Minibinder edits against a Burkholderiales acyl-CoA thioesterase

Target, acyl-CoA thioesterase: MKLDLPSDIVRVHHCDIPTRWGDMDAFQHINNAIYFRYMESARIEMLQDLYATQPGAAEAVAPGTGPVVINAFCNFLAQITHPATLRVTHFLGEIGRSSFDTYITMARTDAPDVPLARGGATVVWVHYEAGKAIALPAPLRQALVTLRESGGVPAPAESLA

Starting binder: GYDLADAEDAAAYRRIAERALPRLRRYYERNAAEAGDIRVEDVEVDIEGNHVILSITMRALDPDGGFGPNLWANERFTLDEFAALLRRIQ

The predicted pose of the binder on its target:
């Protein structure tokens, strides 16, 4: 199955993730499954930064509840060898009652215009023991809606005039 | 050599790549195991334009044995890149 980024998305975050020697397979390329860990790390940072803008947001998360990814995809456009630093840019798609869609692009920080990967993940808020979807915490949902309504965040200033 | 833009060459090369699927699957299974508790469920090959596409369907597993997410990876190779991969995984 091949998925791709929809057109109705907004840029919301980026972070830079250095590769590690241990991320390479025996053939000196970054192990393809490790990219999902880079996506996960970037997603956690995005959520943490969103919570930082919403006082009381962390306290609104009921015990035993939290996010899960129900699916993720990654289209690899070029192979990478360590060392590299990857800029993972997050985009926000549709926001539901219990879920939201995220998308990413990856590029090296030293070659930001050369795409290495595109992917995405659907996040669902759940009660872990019950295995049931529940509503997104209200402060989180409001932060996500506000980002979409504002058109997201501008691209990083890469230009040096 | 093969010109993947030619339909006969693409069909012939697809059969070559399909014969390599057992080796390719072992390679991706090793990668998945090294990355964590990830199980490879399928590896498929296709030809799109001048590229070989490997589609890898995986499932992440929780440490407690529960279900994790479904994961789909698509890796795109030129002919030279794919040939190099096959030589490495012999």
């Amino acid at each position: 199955m091949k998925l791709d980024l929809p057109s109705d998305i907004v840029r919301v975050h980026h972070c830079d993730i250095p590769t590690r020697w241990g991320d390479m397979d025996a053939f000196q390329h970054i192990n393809n499954a490790i990219y999902f860990r880079y996506m996960e790390s970037a997603r956690i940072e995005m959520l943490q930064d969103l919570y930082a803008t919403q006082p009381g947001a962390a306290e609104a998360v009921a015990p035993g509840t939290g996010p899960v990814v129900i699916n993720a995809f990654c289209n690899f456009l070029a192979q990478i060898t360590h060392p590299a630093t990857l800029r993972v840019t997050h985009f926000l798609g549709e926001i539901g009652r219990s879920s939201f869609d995220t998308y990413i692009t990856m590029a090296r920080t030293d070659a930001p215009d050369v795409p290495l990967a595109r992917g995405g993940a659907t996040v669902v808020w759940v009660h872990y023991e019950a295995g049931k979807a529940i509503a997104l915490p209200a402060p989180l949902r409001q932060a996500l809606v506000t980002l979409r309504e504002s058109g997201g965040v501008p691209a990083p200033a890469e230009s040096l005039a | 050599g093969y010109d993947l833009a030619d339909a006969e060459d693409a069909a012939a090369y697809r059969r070559i790549a399909e014969r390599a699927l057992p080796r390719l699957r072992r390679y991706y299974e090793r990668n998945a195991a090294e990355a964590g508790d990830i199980r490879v469920e399928d590896v498929e090959v296709d030809i799109e334009g001048n590229h070989v596409i490997l589609s890898i369907t995986m499932r992440a597993l929780d440490p407690d044995g529960g279900f994790g997410p479904n994961l789909w990876a698509n890796e795109r190779f030129t002919l030279d890149e794919f040939a190099a991969l096959l030589r490495r995984i012999q």

All structures and changes in binding described here are predicted, not measured.

1. The edits are R88->L and I89->V, in binder helix 2. Both old residues touch target F27, and R88 hydrogen-bonds to target H29. The predicted effect on binding is favorable, and this candidate becomes the parent sequence. L88 rests on target A26 and F27, V89 makes no lasting contact, and binder N31 gains a hydrogen bond to target D25. Leucine may suit this nonpolar patch, though neither edit is isolated.

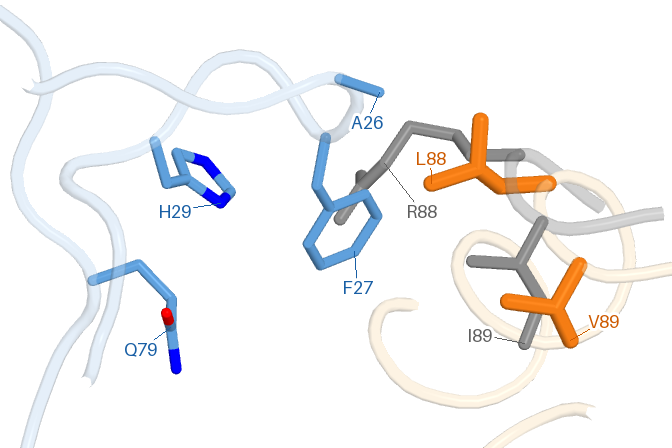
R88->L and I89->V near target A26, F27 and H29, with old side chains gray, new ones orange and target residues blue. The close-ups each come from a single predicted structure, whose polar contacts are dashed; the text counts only contacts that most of the models share.

2. Next are N70->D and L85->F. N70, in binder strand 3, makes backbone hydrogen bonds with target I70 and A72; L85 touches target F27. With these edits, binding is expected to be much poorer, so the parent sequence stays. D70 keeps the backbone bonds, but binder F85 and A84 lose target F27, suggesting that the ring fits badly at 85.

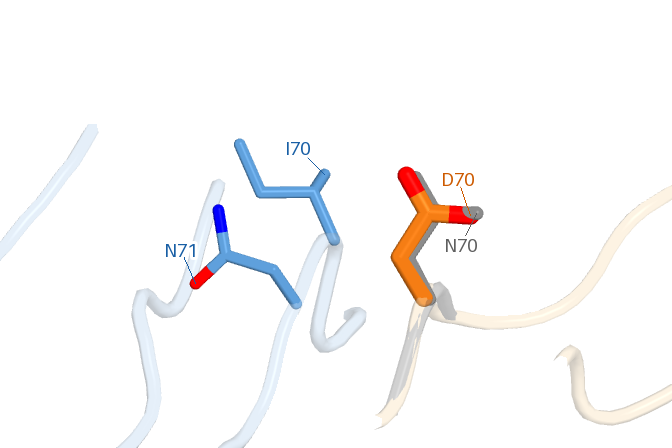
N70->D beside target I70 and N71.

3. This candidate carries N74->I and E75->L. N74 pairs with the backbone of target C74 and F76 and hydrogen-bonds to target N75; E75 touches target F76. Per the model, binding moves sharply downward, and both edits are dropped. No reliable pose emerges, so the loss of asparagine's hydrogen bond is only a possible cause.

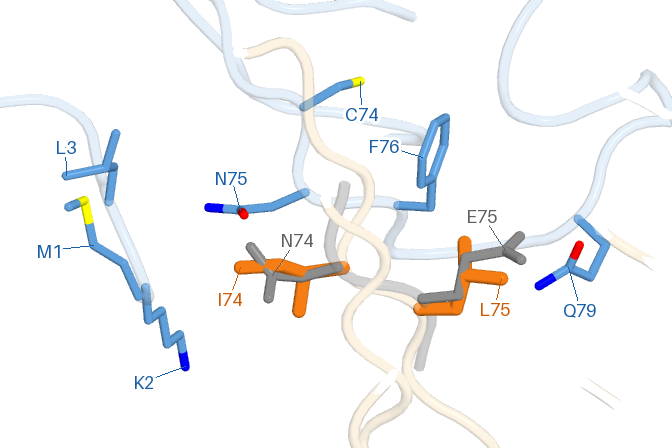
N74->I and E75->L overlaid on the parent pose, near target C74, N75 and F76.

4. The edits are Y27->F, A32->N, I38->F and A73->R. Y27 hydrogen-bonds to target D25, A32 and I38 graze target A33, and A73 touches target F36 and F76. In simulations, the candidate is predicted to bind far less favorably than the parent sequence and is set aside. Its placement is uncertain. Burying arginine's charge against aromatic rings could be costly, but the other edits may contribute.

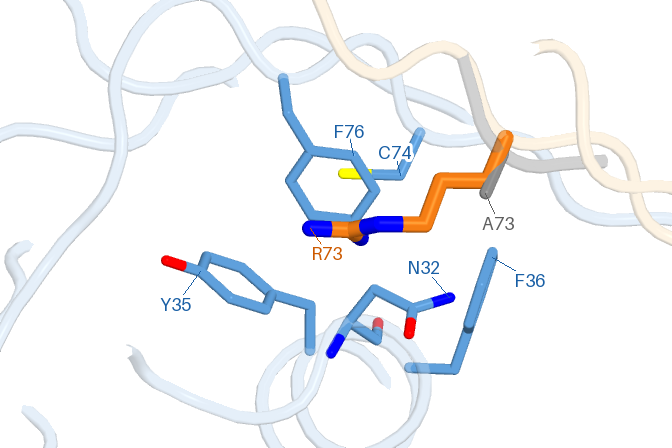
A73->R overlaid on the parent pose, near target N32, F36 and F76.

5. Here Y27->F and N70->D join W72->Y and E75->I. Y27 contacts target D25 and F27, and N70 pairs with the target strand. W72 covers target M1, L3, N71 and F73, while E75 touches target F76. The computed effect is favorable, making this the parent sequence. Binder F27 loses the hydrogen bond to target D25, while binder D70 and Y72 keep their backbone pairing. I75 touches target N32 and F76. Isoleucine favors strands and plausibly suits the neighboring ring, though the gain belongs to the whole set.

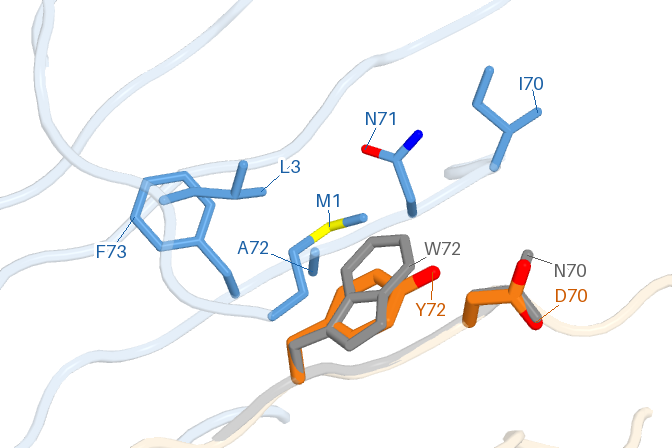
W72->Y and N70->D with target M1, L3, I70 and F73.

6. The edits are R76->E and L88->R. R76 pairs with the backbone of target F76, and L88 touches target A26 and F27. If both are made, predicted binding is comparable, and the parent sequence stands. E76 adds contact with target L77, while R88 keeps target F27 but loses A26. These changes may offset each other or simply matter little.

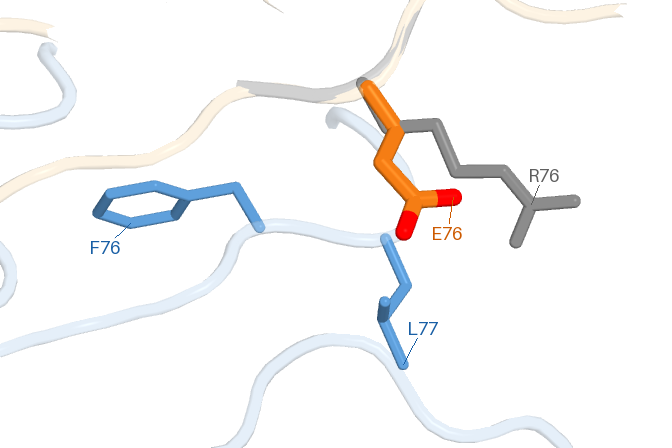
R76->E beside target F76 and L77.

7. This candidate combines I38->V and D70->M. I38 brushes target A33, and D70 pairs with target I70 and A72. Modelled binding moves steeply downward, and neither edit is kept. M70 retains only the backbone bond to target A72, and binder V38 and A35 lack steady contact with target A33. Fraying of the strand pairing may explain the loss.

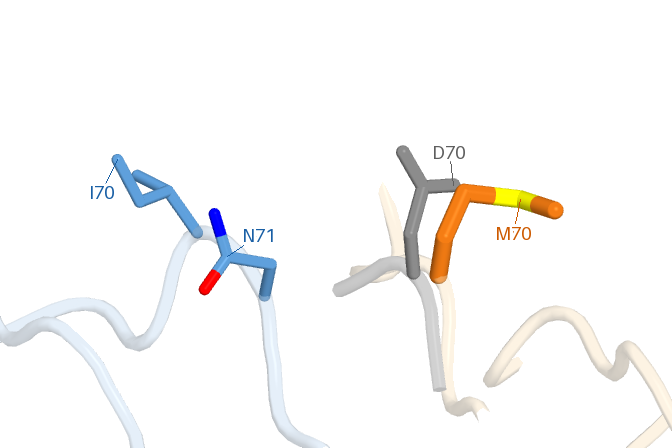
D70->M beside target I70 and N71.

8. The edits are A32->I, D37->Y, A73->L and R76->Q. A32 and D37 graze target A33 and R37 respectively; A73 touches target F36 and F76, and R76 pairs with the latter. The simulated candidate is expected to bind much less favorably than the parent sequence, which stays. I32 reaches target A33 and Q76 reaches target L77, but L73 trades both rings for target N32. Leucine's branched shape may fit this site poorly.

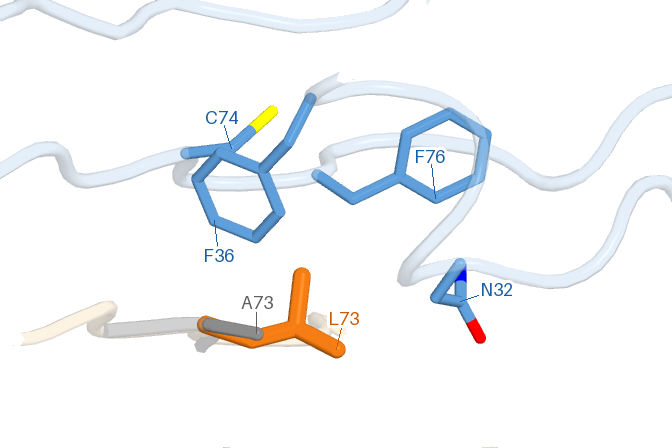
A73->L among target N32, F36 and F76.

9. Next come N31->E, A73->M and L88->R. Binder N31 hydrogen-bonds to target D25, A73 touches target F36 and F76, and L88 touches target A26 and F27. The predicted effect is neutral, leaving the parent sequence unchanged. M73 keeps both rings and adds target N32, while E31 puts a negative charge beside target D25. Repulsion may cancel a packing gain.

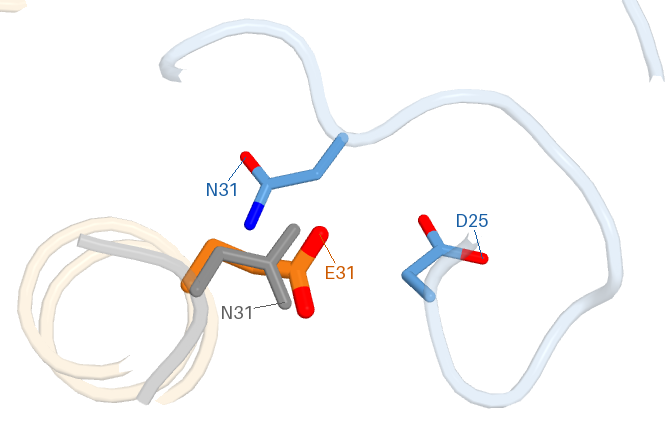
N31->E near target D25 and N31.

10. The edits are Y28->F, A35->V and R76->K. Y28 skims target N32, A35 touches target A33 and I34 with a backbone hydrogen bond to target R37, and R76 pairs with target F76. If these are made, binding is expected to be comparable, and none is carried forward. V35 adds packing against target R37, but little else changes, which probably explains the tie.

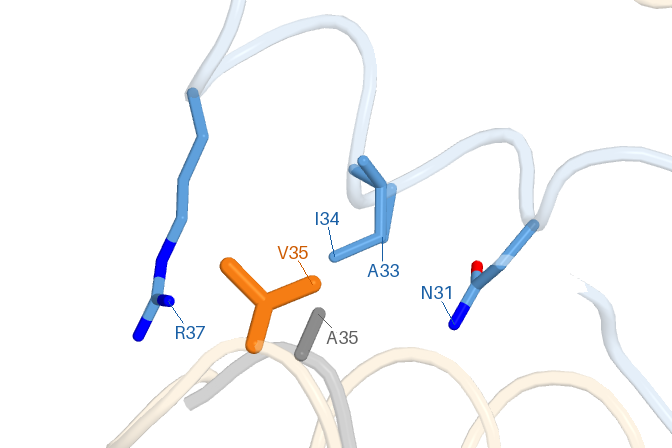
A35->V beside target A33, I34 and R37.

11. This candidate has E48->M, A73->G, E81->A and L85->M. E48 forms a salt bridge with target K2, and A73 touches target F36 and F76. L85 contacts target F27, as E81 does faintly. Per the model, binding moves far downward, so the parent sequence remains. The binder shifts, M48 touches target M1 in place of the salt bridge, and G73 hardly reaches the rings. Lost charge pairing and a more flexible strand could both contribute.

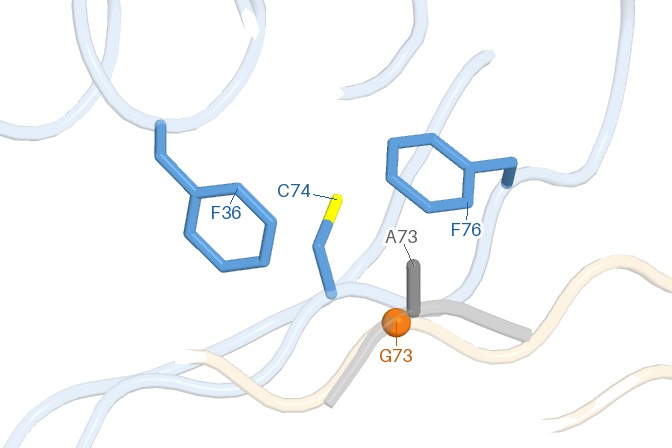
A73->G near target F36, C74 and F76.

12. The edits are P69->A, A73->M and R76->E. P69 touches target V69 and I70, A73 touches target F36 and F76, and R76 pairs with target F76. In simulations, this candidate is predicted to bind more favorably than the parent sequence and replaces it. A69 keeps target I70, M73 spans target N32, F36 and F76, and E76 adds target L77. Binder F67 gains target V126 and G131. Flexible methionine may fill the aromatic site while removing proline lets the adjacent loop settle, though their shares are unresolved.

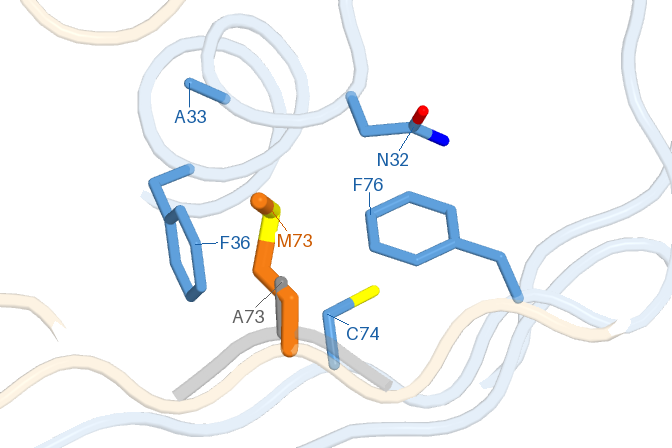
A73->M among target N32, F36 and F76.

13. Next are N74->V and L85->Y. N74 touches target K2 and hydrogen-bonds to target N75; L85 touches target F27. The computed effect is strongly detrimental, and both edits are dropped. V74 keeps the backbone pairing but loses the bond to target N75, while Y85 still touches target F27. Either the missing amide or the extra bulk could be responsible, echoing candidates 3 and 2.

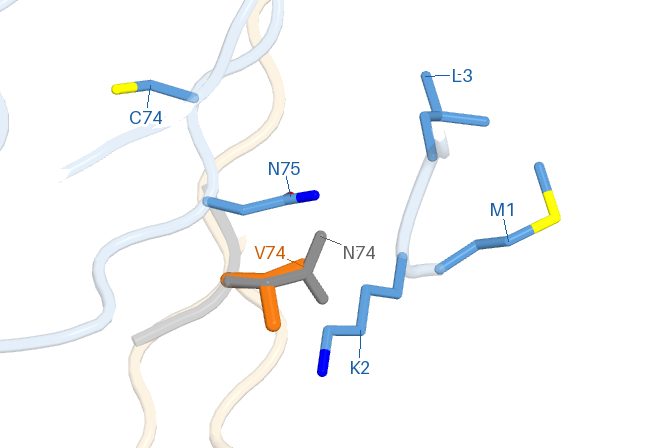
N74->V beside target K2, C74 and N75.

14. The edits are A32->R, F67->Y, Y72->I and I75->V. A32 grazes target A33, and F67 lies against target V68, V126, G131 and K132. Y72 touches target L3 and F73, and I75 touches target N32 and F76. With these edits, binding is expected to be far poorer, so the parent sequence stays. V75 keeps its partners, but R32 and Y67 have no stable contact and I72 retains only backbone bonds. Lost aromatic packing is a likely cause.

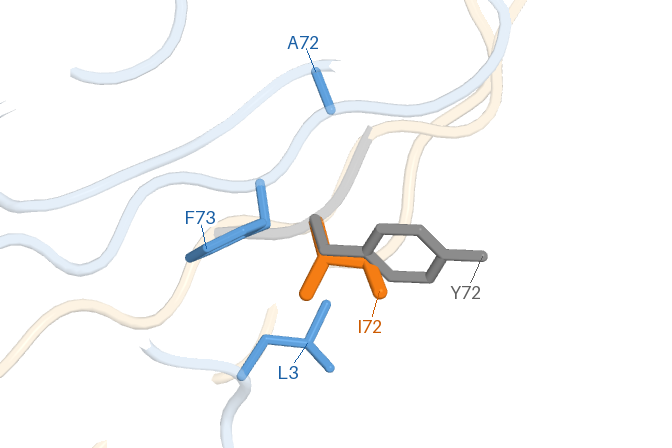
Y72->I near target L3, A72 and F73.

15. This candidate carries N31->Q, A35->V, M73->A and L88->R. Binder N31 bonds to target D25, and A35 touches target A33 and I34. M73 spans target N32, F36 and F76, while L88 touches target A26 and F27. Modelled binding moves downward, and the parent sequence is retained. Q31 and V35 preserve their hydrogen bonds, but A73 holds only target F76 and R88 only target F27. Reduced packing, perhaps mainly at 73, may account for the decline.

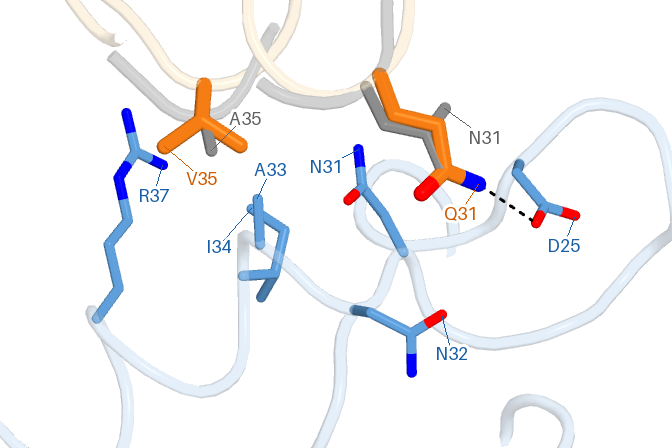
A35->V and N31->Q with target D25, N31, I34 and R37.

The best design is candidate 12, which has a confidently modelled interface and is predicted to bind far better than the start. It carries Y27->F, P69->A, N70->D, W72->Y, A73->M, E75->I, R76->E, R88->L and I89->V.

Final binder: GYDLADAEDAAAYRRIAERALPRLRRFYERNAAEAGDIRVEDVEVDIEGNHVILSITMRALDPDGGFGADLYMNIEFTLDEFAALLRLVQ

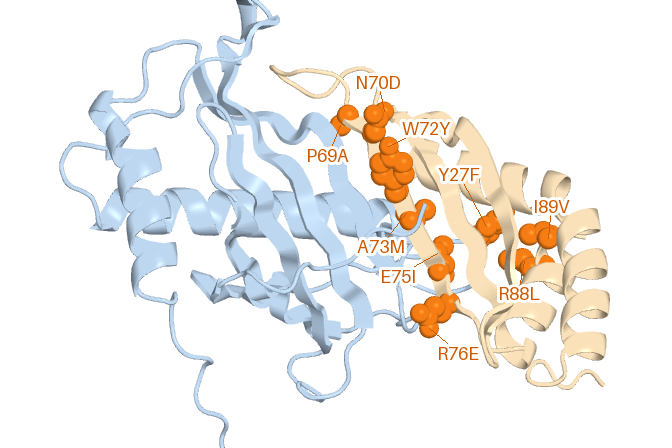
The whole final complex, with the target pale blue, the binder pale orange and side chains that differ from the start as orange spheres.

The predictions favor a binder strand whose positions 70, 72, 74 and 76 pair with the target backbone from I70 to F76. Along it, they prefer aspartate or asparagine at 70, an aromatic at 72 against target F73, and asparagine at 74 for target N75. Methionine at 73 and isoleucine at 75 together cover target N32, F36 and F76. Beyond the strand, they favor phenylalanine at binder 67, an amide at 31 facing target D25, and leucine at 85 against target F27. Leucine also suits 88, though arginine appears tolerable there, and the side chains at 28, 35 and 76 seem to allow some variation.

Since all edits come in groups, what to avoid is inferred. Large predicted losses accompany methionine at binder 70; arginine, leucine or glycine at 73; branched nonpolar residues at 74; replacement of L85; and loss of the ring contacts at 67 and 72.